# Shaping a minibinder for a Mucorales ubiquitin-like domain-containing protein

The starting design is a 63-residue minibinder that lays one of its strands alongside a strand of its target, a ubiquitin-like domain-containing protein from Mucorales. Every structure and binding outcome described here comes from computational prediction, not measurement.

Target sequence, possibly a single domain of the protein: MNFKEFSKGFDQATVRDLKEKCKLLTNVPIATMKLQVSGANLKDDNATLSSVGVHTNAVITLNGELVDESVVKQTASGNPEEYGLMVRIAKIVDTLSDGTVDQIKEFEDMISSSSGRKLSENDKKKLQDKGIYLSEKIMQGLISLDGVECPSCFETARQRRRDGVRLSQQLLERVDKSRAVVRDLCKK

Starting binder: MLKPDKFYIAVAIQDENGKIKYGSIADLKLAKDYIDKNVPPPEPGTYNVFVRAITAEELKKLQ

Here is the predicted structure of the unmutated complex.
């Protein structure tokens, strides 16, 4: 029923109101929805449309993931917003699984090939910088996962977030072990 | 209660194939004609969202 979004005047309508209408029309969950005006994201849900440059005849770009109804029905809540949170969590985890794991393997290989040899100062710096980079990347993933707010009734999304945190902690432990080896190599 | 001195919101969605989806406001023929002639379809995986301020009288016609 679309009558609720017509009860507000245009001068009072907010970014949240627009997102709710877009959700009804596209079946894109708000959790994955990004609205852009002239390339700028509309991040403040409480801002009025006019204050963010949305005037009559405005054209706004909407990005987001369409709902897979079969997956939604299998979630604990059956709520499309739980599915949307799961998509956000999956994207964070995929970055770790598909990209960061490979980089950690490369780092471990670099360390193995350096063991038992005298390293130049440039080689020491490269290993040290790689370790720092990987630790920061994994910590950014943990911060991103913590930022995915899952209501208590969204048990499936909460479990997926916990699994992502566990993976991230395991990867950070791998990197920390490798950085300890690098510190020993650099002392020589 | 709709107030005659206020503008209200009409929203239309265009998908990547150029098809216009309307909710309760799908009958805004003028906006559709403009969009069909002047606005290219969005990039794949995105939508164009068209926002129009309408009068209380226009809104009553859509309900």
């Amino acid at each position: 029923m679309n009558f609720k979004e017509f009860s507000k005047g245009f001068d009072q309508a907010t970014v949240r109101d627009l997102k709710e209408k877009c959700k009804l029309l596209t079946n894109v969950p708000i959790a994955t929805m990004k609205l852009q005006v002239s390339g700028a994201n509309l991040k403040d849900d409480n801002a009025t449309l006019s204050s963010v440059g949305v005037h009559t005849n405005a054209v706004i770009t909407l990005n987001g993931e369409l709902v897979d109804e079969s997956v939604v029905k299998q979630t604990a809540s059956g709520n499309p917003e739980e599915y949307g949170l799961m998509v956000r969590i999956a994207k964070i985890v995929d970055t770790l699984s598909d990209g960061t794991v490979d980089q950690i393997k490369e780092f471990e290989d670099m360390i193995s090939s350096s063991s038992g040899r005298k390293l130049s100062e440039n080689d020491k710096k490269k290993l040290q910088d790689k370790g720092i980079y990987l630790s920061e990347k994994i910590m950014q993933g943990l911060i991103s996962l913590d930022g995915v707010e899952c209501p208590s009734c969204f048990e499936t999304a909460r479990q997926r977030r916990r699994d992502g945190v566990r993976l991230s902690q395991q990867l950070l432990e791998r990197v920390d072990k490798s950085r300890a080896v690098v510190r020993d190599l650099c002392k020589k | 209660m709709l107030k005659p001195d206020k503008f209200y919101i009409a929203v239309a969605i265009q998908d990547e194939n150029g098809k216009i989806k309307y909710g309760s406001i799908a009958d805004l023929k003028l906006a559709k004609d403009y969009i069909d002639k002047n606005v290219p379809p969005p990039e794949p995986g995105t939508y164009n969202v068209f926002v129009r301020a309408i009068t209380a009288e226009e809104l009553k016609k859509l309900q």

Along the binder's third strand, Y47, V49 and V51 form backbone hydrogen bonds with target L62, I60, A58 and N57, while resting against a largely nonpolar surface that includes target L18, C22, T26 and L62. From the binder's first strand, I9, V11 and I13 cover target F10, A13, K21, L25 and T26.

## Round 1: Y47L

What happens when leucine replaces tyrosine 47 in the binder's third strand?

Result: The swap is predicted to strengthen binding, and it is carried forward. Like tyrosine, leucine lies against target T26 and L62 and keeps the backbone hydrogen bond to L62. Elsewhere, binder Y8 now meets target S7, and binder Y34 meets target N57. A smaller aliphatic side chain may fit this patch more comfortably than a ring.

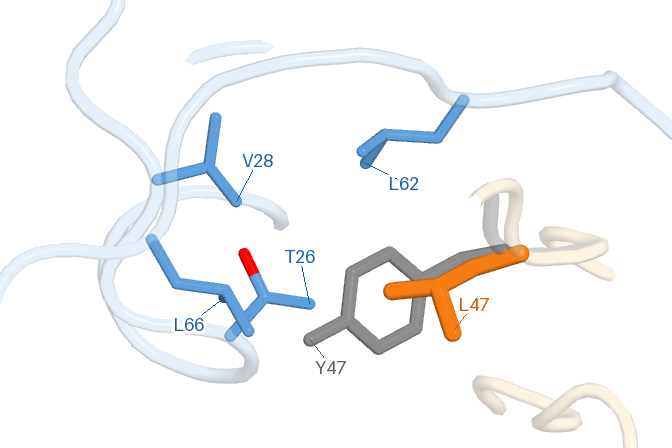
Y47L beside target T26, V28, L62 and L66, with the old side chain gray, the new one orange and target residues blue. Each close-up shows one of several predicted models, with close polar atoms joined by dashes; a bond that most other predictions lack is treated as absent in the text.

## Round 2: V49L

How does the design respond to leucine in place of valine 49, further along that strand?

Result: The modelled interface deteriorates, so valine stays. Valine nestles against target C22, I60 and L62. The leucine variant cannot be placed reliably on the target, so crowding by its extra carbon is only a possible explanation.

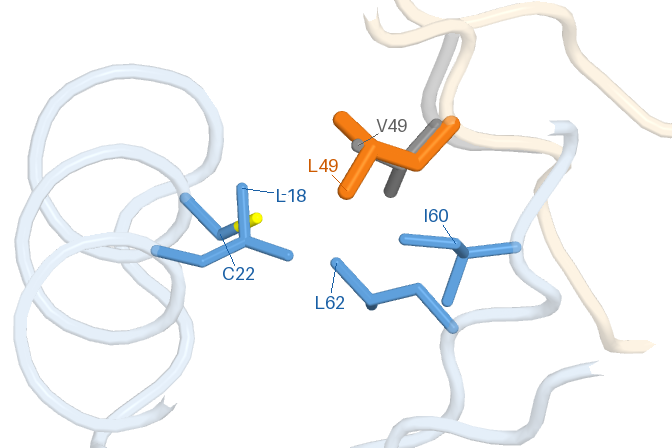
V49L with target L18, C22, I60 and L62.

## Round 3: L47V

What if the binder's leucine 47 becomes valine?

Result: This is predicted to diminish binding, and leucine is retained. No dependable binding arrangement emerges, leaving no new contacts to compare. Valine is shorter and may struggle to span target T26 and L62 as leucine does.

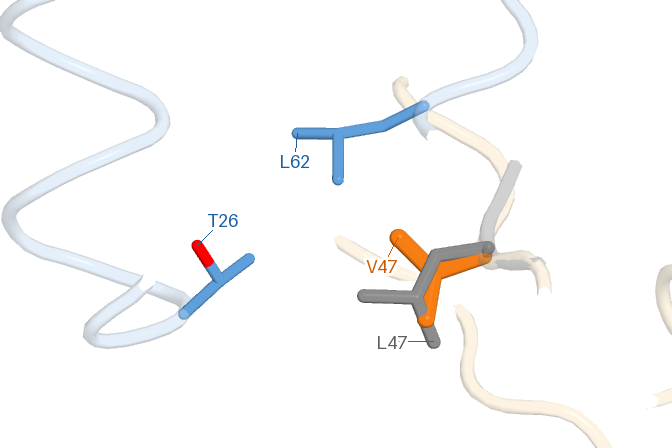
L47V next to target T26 and L62.

## Round 4: Y22A

What comes of exchanging tyrosine 22, in a binder loop, for alanine?

Result: The modelled interface improves greatly, and Y22A joins Y47L in the best design so far. Tyrosine leans on target L25 and hydrogen-bonds to its backbone, whereas alanine only grazes it. The neighbouring binder K21 now bonds to that backbone instead, although binder I9 loses touch with target F6. Removing the ring may let this stretch of the binder settle more easily against the target helix.

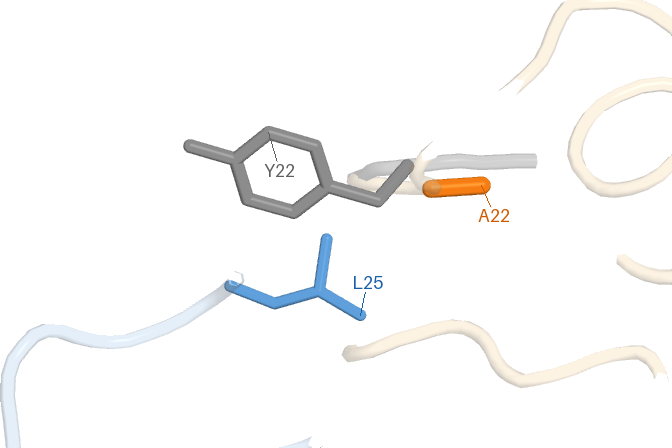
Y22A beside target L25.

## Round 5: V49L

With alanine now at binder position 22, how does leucine fare at 49?

Result: It is predicted to weaken binding sharply and is set aside. Leucine keeps valine's contacts with target C22, I60 and L62, including the backbone bond to I60. Binder F7 gains a backbone bond to target F10, but binder V11 parts from target L18. Extra bulk here may disturb the packing next door.

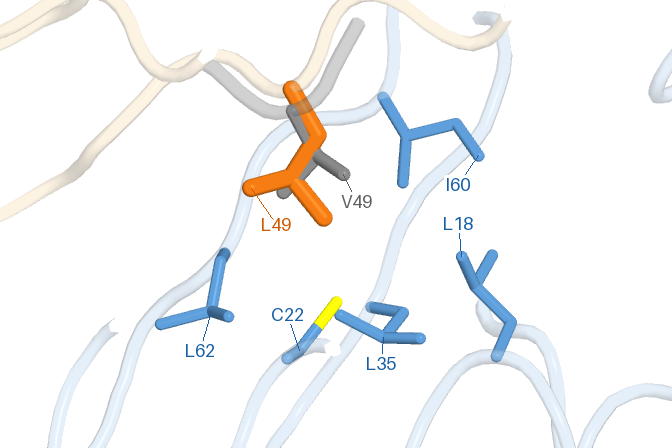
V49L among target L18, C22, L35, I60 and L62.

## Round 6: L47A

What does alanine do in place of the binder's leucine 47?

Result: The modelled interface deteriorates, and leucine stays. The backbone bond to target L62 survives, but packing against target T26 and L62 disappears, as does the bond from binder K21 to target L25. New contacts elsewhere, including one from binder R52 to target N57, apparently do not compensate. Strand pairing seems to be only part of this position's job.

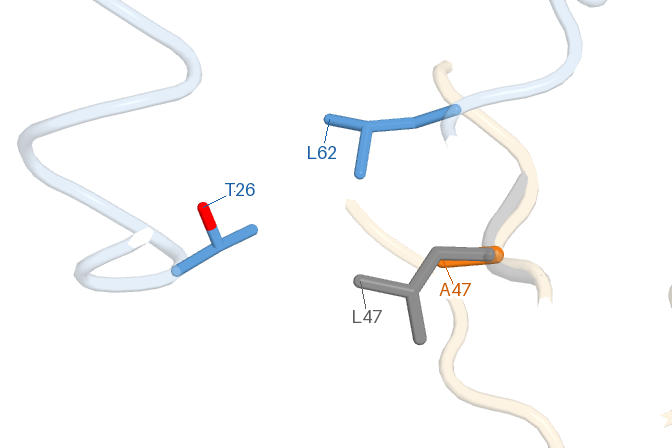
L47A with target T26 and L62.

## Round 7: V51F

How does phenylalanine compare with valine 51 in the binder's third strand?

Result: The swap is predicted to diminish binding and is not kept. Valine touches target F10 and L18. The ring keeps F10 and the strand pairing, but trades L18 for target L49, V54, H55 and T56. Binder V11 also loses target L18. Touching more residues need not mean fitting better.

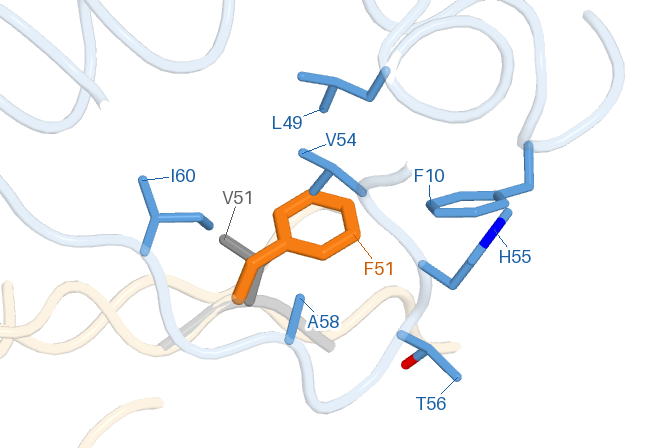
V51F near target F10, L49, V54, H55 and T56.

## Round 8: V49M

What happens with methionine at binder position 49?

Result: The modelled interface deteriorates markedly, so valine remains. Methionine holds on to target C22 and I60 and reaches target L18 and L35, but gives up L62. Binder V11 again loses target L18, binder V51 loses target F10, and binder K21 loses its bond to target L25. Taken with the leucine rounds, this suggests a space sized for compact valine, whose branched shape also suits a strand.

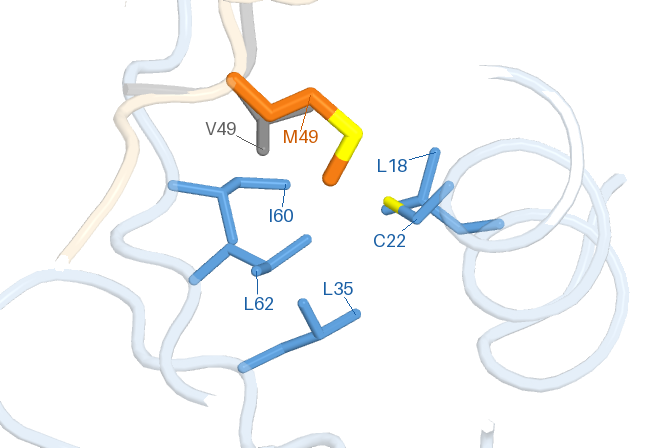
V49M among target L18, C22, L35, I60 and L62.

## Round 9: A22W

What if tryptophan takes the place of alanine 22 in the binder's loop?

Result: Binding is predicted to weaken, and alanine is kept. Where alanine just brushes target L25, tryptophan presses on both L25 and T26, and binder K21 loses its hydrogen bond to the L25 backbone. Both aromatic residues tried here trail alanine, suggesting that a large ring hinders the seating of this loop.

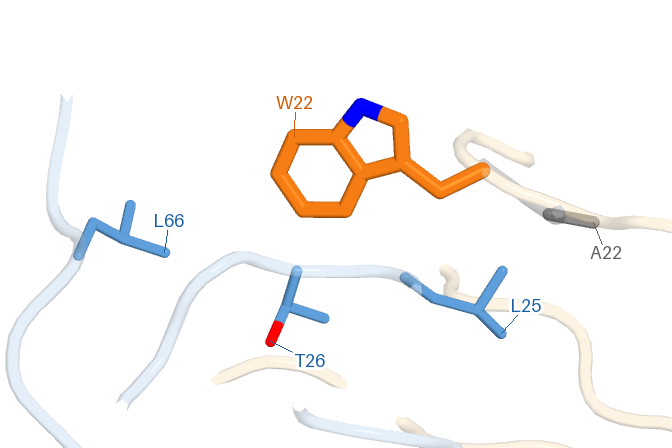
A22W beside target L25, T26 and L66, with the old binder overlaid on the new pose.

## Round 10: G45A

What is the effect of alanine at glycine 45, in the loop before the binder's third strand?

Result: It is predicted to diminish binding, so glycine stays. Either residue makes only glancing contact with target N63, and the contacts do not explain the difference. Glycine may allow a backbone bend that is harder for alanine.

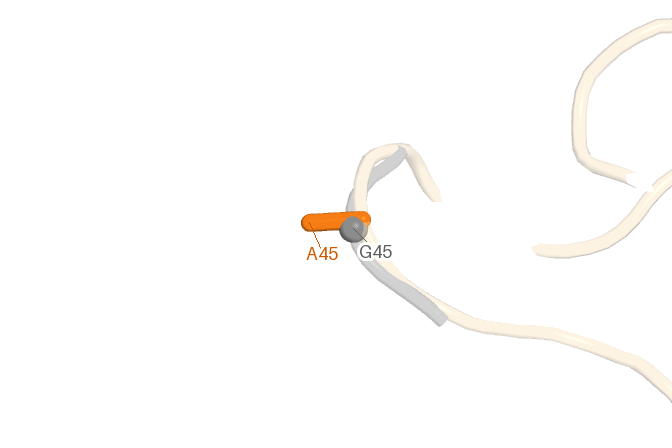
G45A, with no target residue near enough to be drawn.

## Round 11: D27E

How does glutamate compare with aspartate 27 in the binder's first helix?

Result: This swap is predicted to boost binding and is carried forward with Y47L and Y22A. Aspartate hardly reaches target F3, while glutamate forms a salt bridge with target K21. Its extra carbon probably brings the negative charge within range of the lysine. Binder F7 also gains a backbone bond to target F10, and binder I9 picks up target F6 and G9.

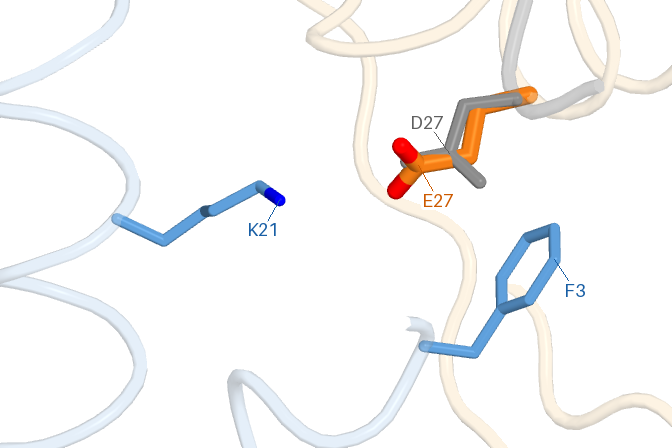
D27E with target F3 and K21.

## Round 12: L47Y

With A22 and E27 in the binder, what happens when position 47 returns to tyrosine?

Result: Binding is predicted to weaken greatly, and leucine holds its place. Leucine sits against target T26 and L62, but the tyrosine variant yields no trustworthy pose, so the cause is uncertain. The preference agrees with round 1.

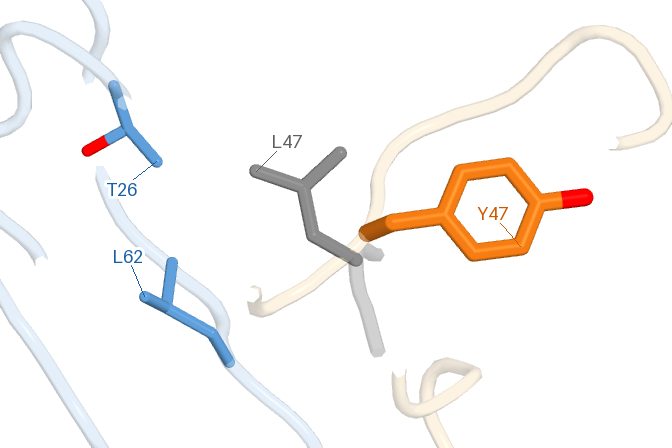
L47Y beside target T26 and L62, with the variant overlaid on the earlier design's pose.

## Round 13: I13A

What follows when isoleucine 13, in the binder's first strand, becomes alanine?

Result: Predicted binding is about the same, and the best design so far keeps isoleucine. Alanine still touches target L25 but no longer T26. Binder V11 loses target F6, and binder K21 loses its bond to target L25. These contacts appear dispensable here, so that hydrogen bond alone is unlikely to explain the outcomes at position 22.

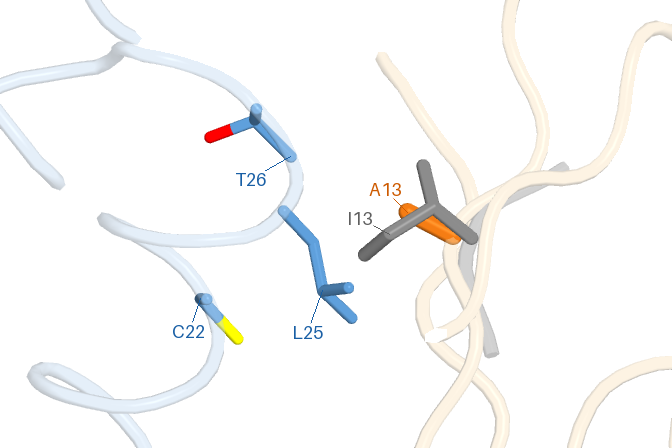
I13A near target C22, L25 and T26.

## Round 14: V51A

How does the design fare with alanine at binder position 51?

Result: The modelled interface holds roughly level, and valine is retained. Alanine gives up packing against target L18 and V54 but preserves the backbone bonds to target N57 and A58. A new salt bridge from binder K3 to target E5 may help offset the losses, which include the hydrogen bonds from binder F7 and R52.

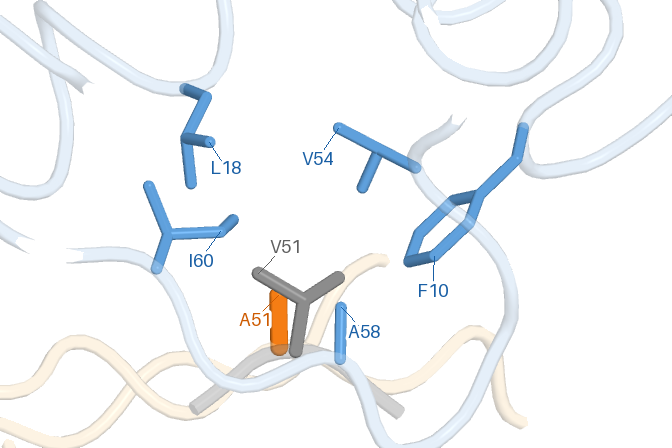
V51A with target F10, L18, V54, A58 and I60.

## Round 15: V51Y

And what does tyrosine do at the same position?

Result: Predicted binding is essentially unchanged, so valine stays. Tyrosine leaves target L18, lies against target L49, V54, H55 and T56, and hydrogen-bonds to target D11. Strand pairing persists and binder K3 again pairs with target E5, while binder F7 and I9 lose contacts with target F10. The added polar bonds might explain why tyrosine is tolerated better than phenylalanine, though phenylalanine was tried before D27E.

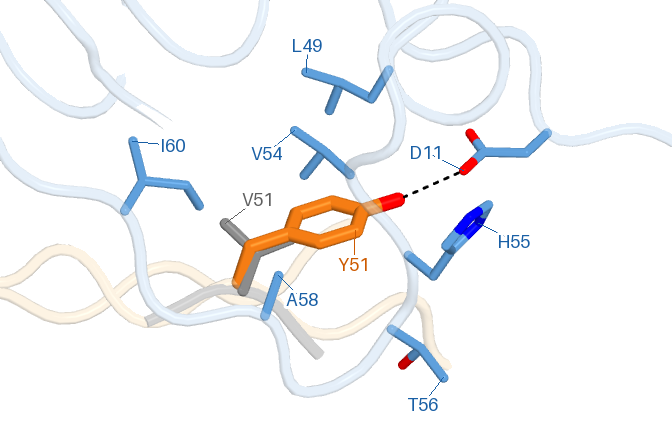
V51Y near target D11, L49, V54, H55 and T56.

## Round 16: E27K

What happens when lysine replaces glutamate 27 in the binder's first helix?

Result: The modelled interface deteriorates, and glutamate is kept. The salt bridge to target K21 vanishes, and lysine finds no lasting partner on the target. Binder V11 also shifts from target F6 and L18 to L25. Losing the attraction, perhaps with added repulsion between the lysines, is a plausible cause.

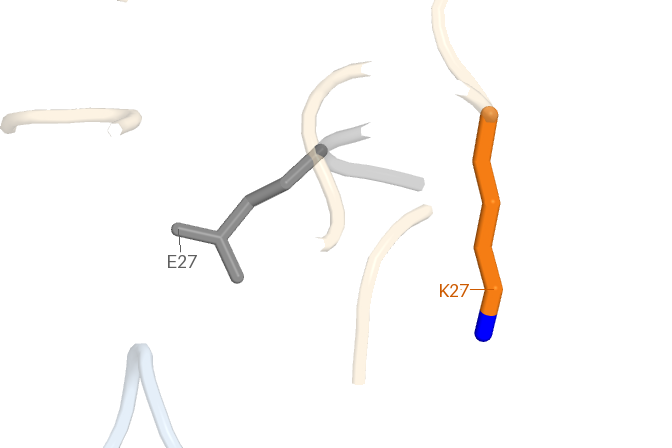
E27K, with the old binder overlaid on the new pose and no target residue near enough to be drawn.

## What does this target want from a binder?

The best design overall carries Y47L, Y22A and D27E, and it is predicted to bind far more strongly than the start.

Final binder: MLKPDKFYIAVAIQDENGKIKAGSIAELKLAKDYIDKNVPPPEPGTLNVFVRAITAEELKKLQ

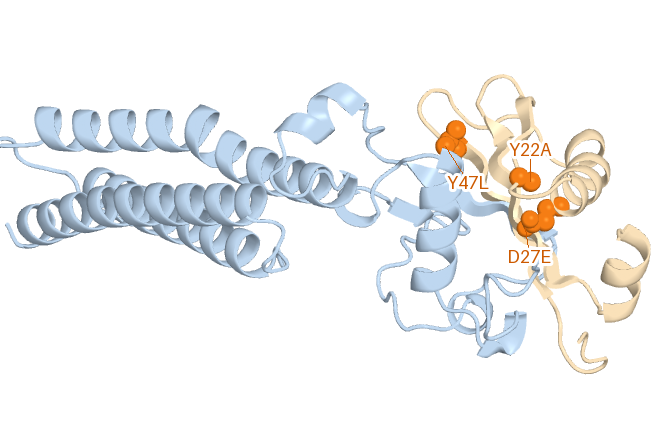
The whole final complex, with the target pale blue, the binder pale orange and the side chains changed by Y47L, Y22A and D27E as orange spheres.

The predictions favor a binder strand that pairs with the target's backbone through positions 47, 49 and 51, flanked by nonpolar residues from the first strand. Binder position 47 does best with leucine against target T26 and L62, ahead of tyrosine, valine and alanine. Position 49 favors valine against target C22, I60 and L62, and the longer leucine and methionine are best avoided. Position 51 is more forgiving, accepting valine, alanine or tyrosine, though phenylalanine fares worse. Position 13 accepts isoleucine or alanine.

Around this core, the predictions favor glycine over alanine at binder position 45, and alanine over a bulky ring at 22. At binder position 27 they favor glutamate, which reaches target K21, over shorter aspartate or positively charged lysine.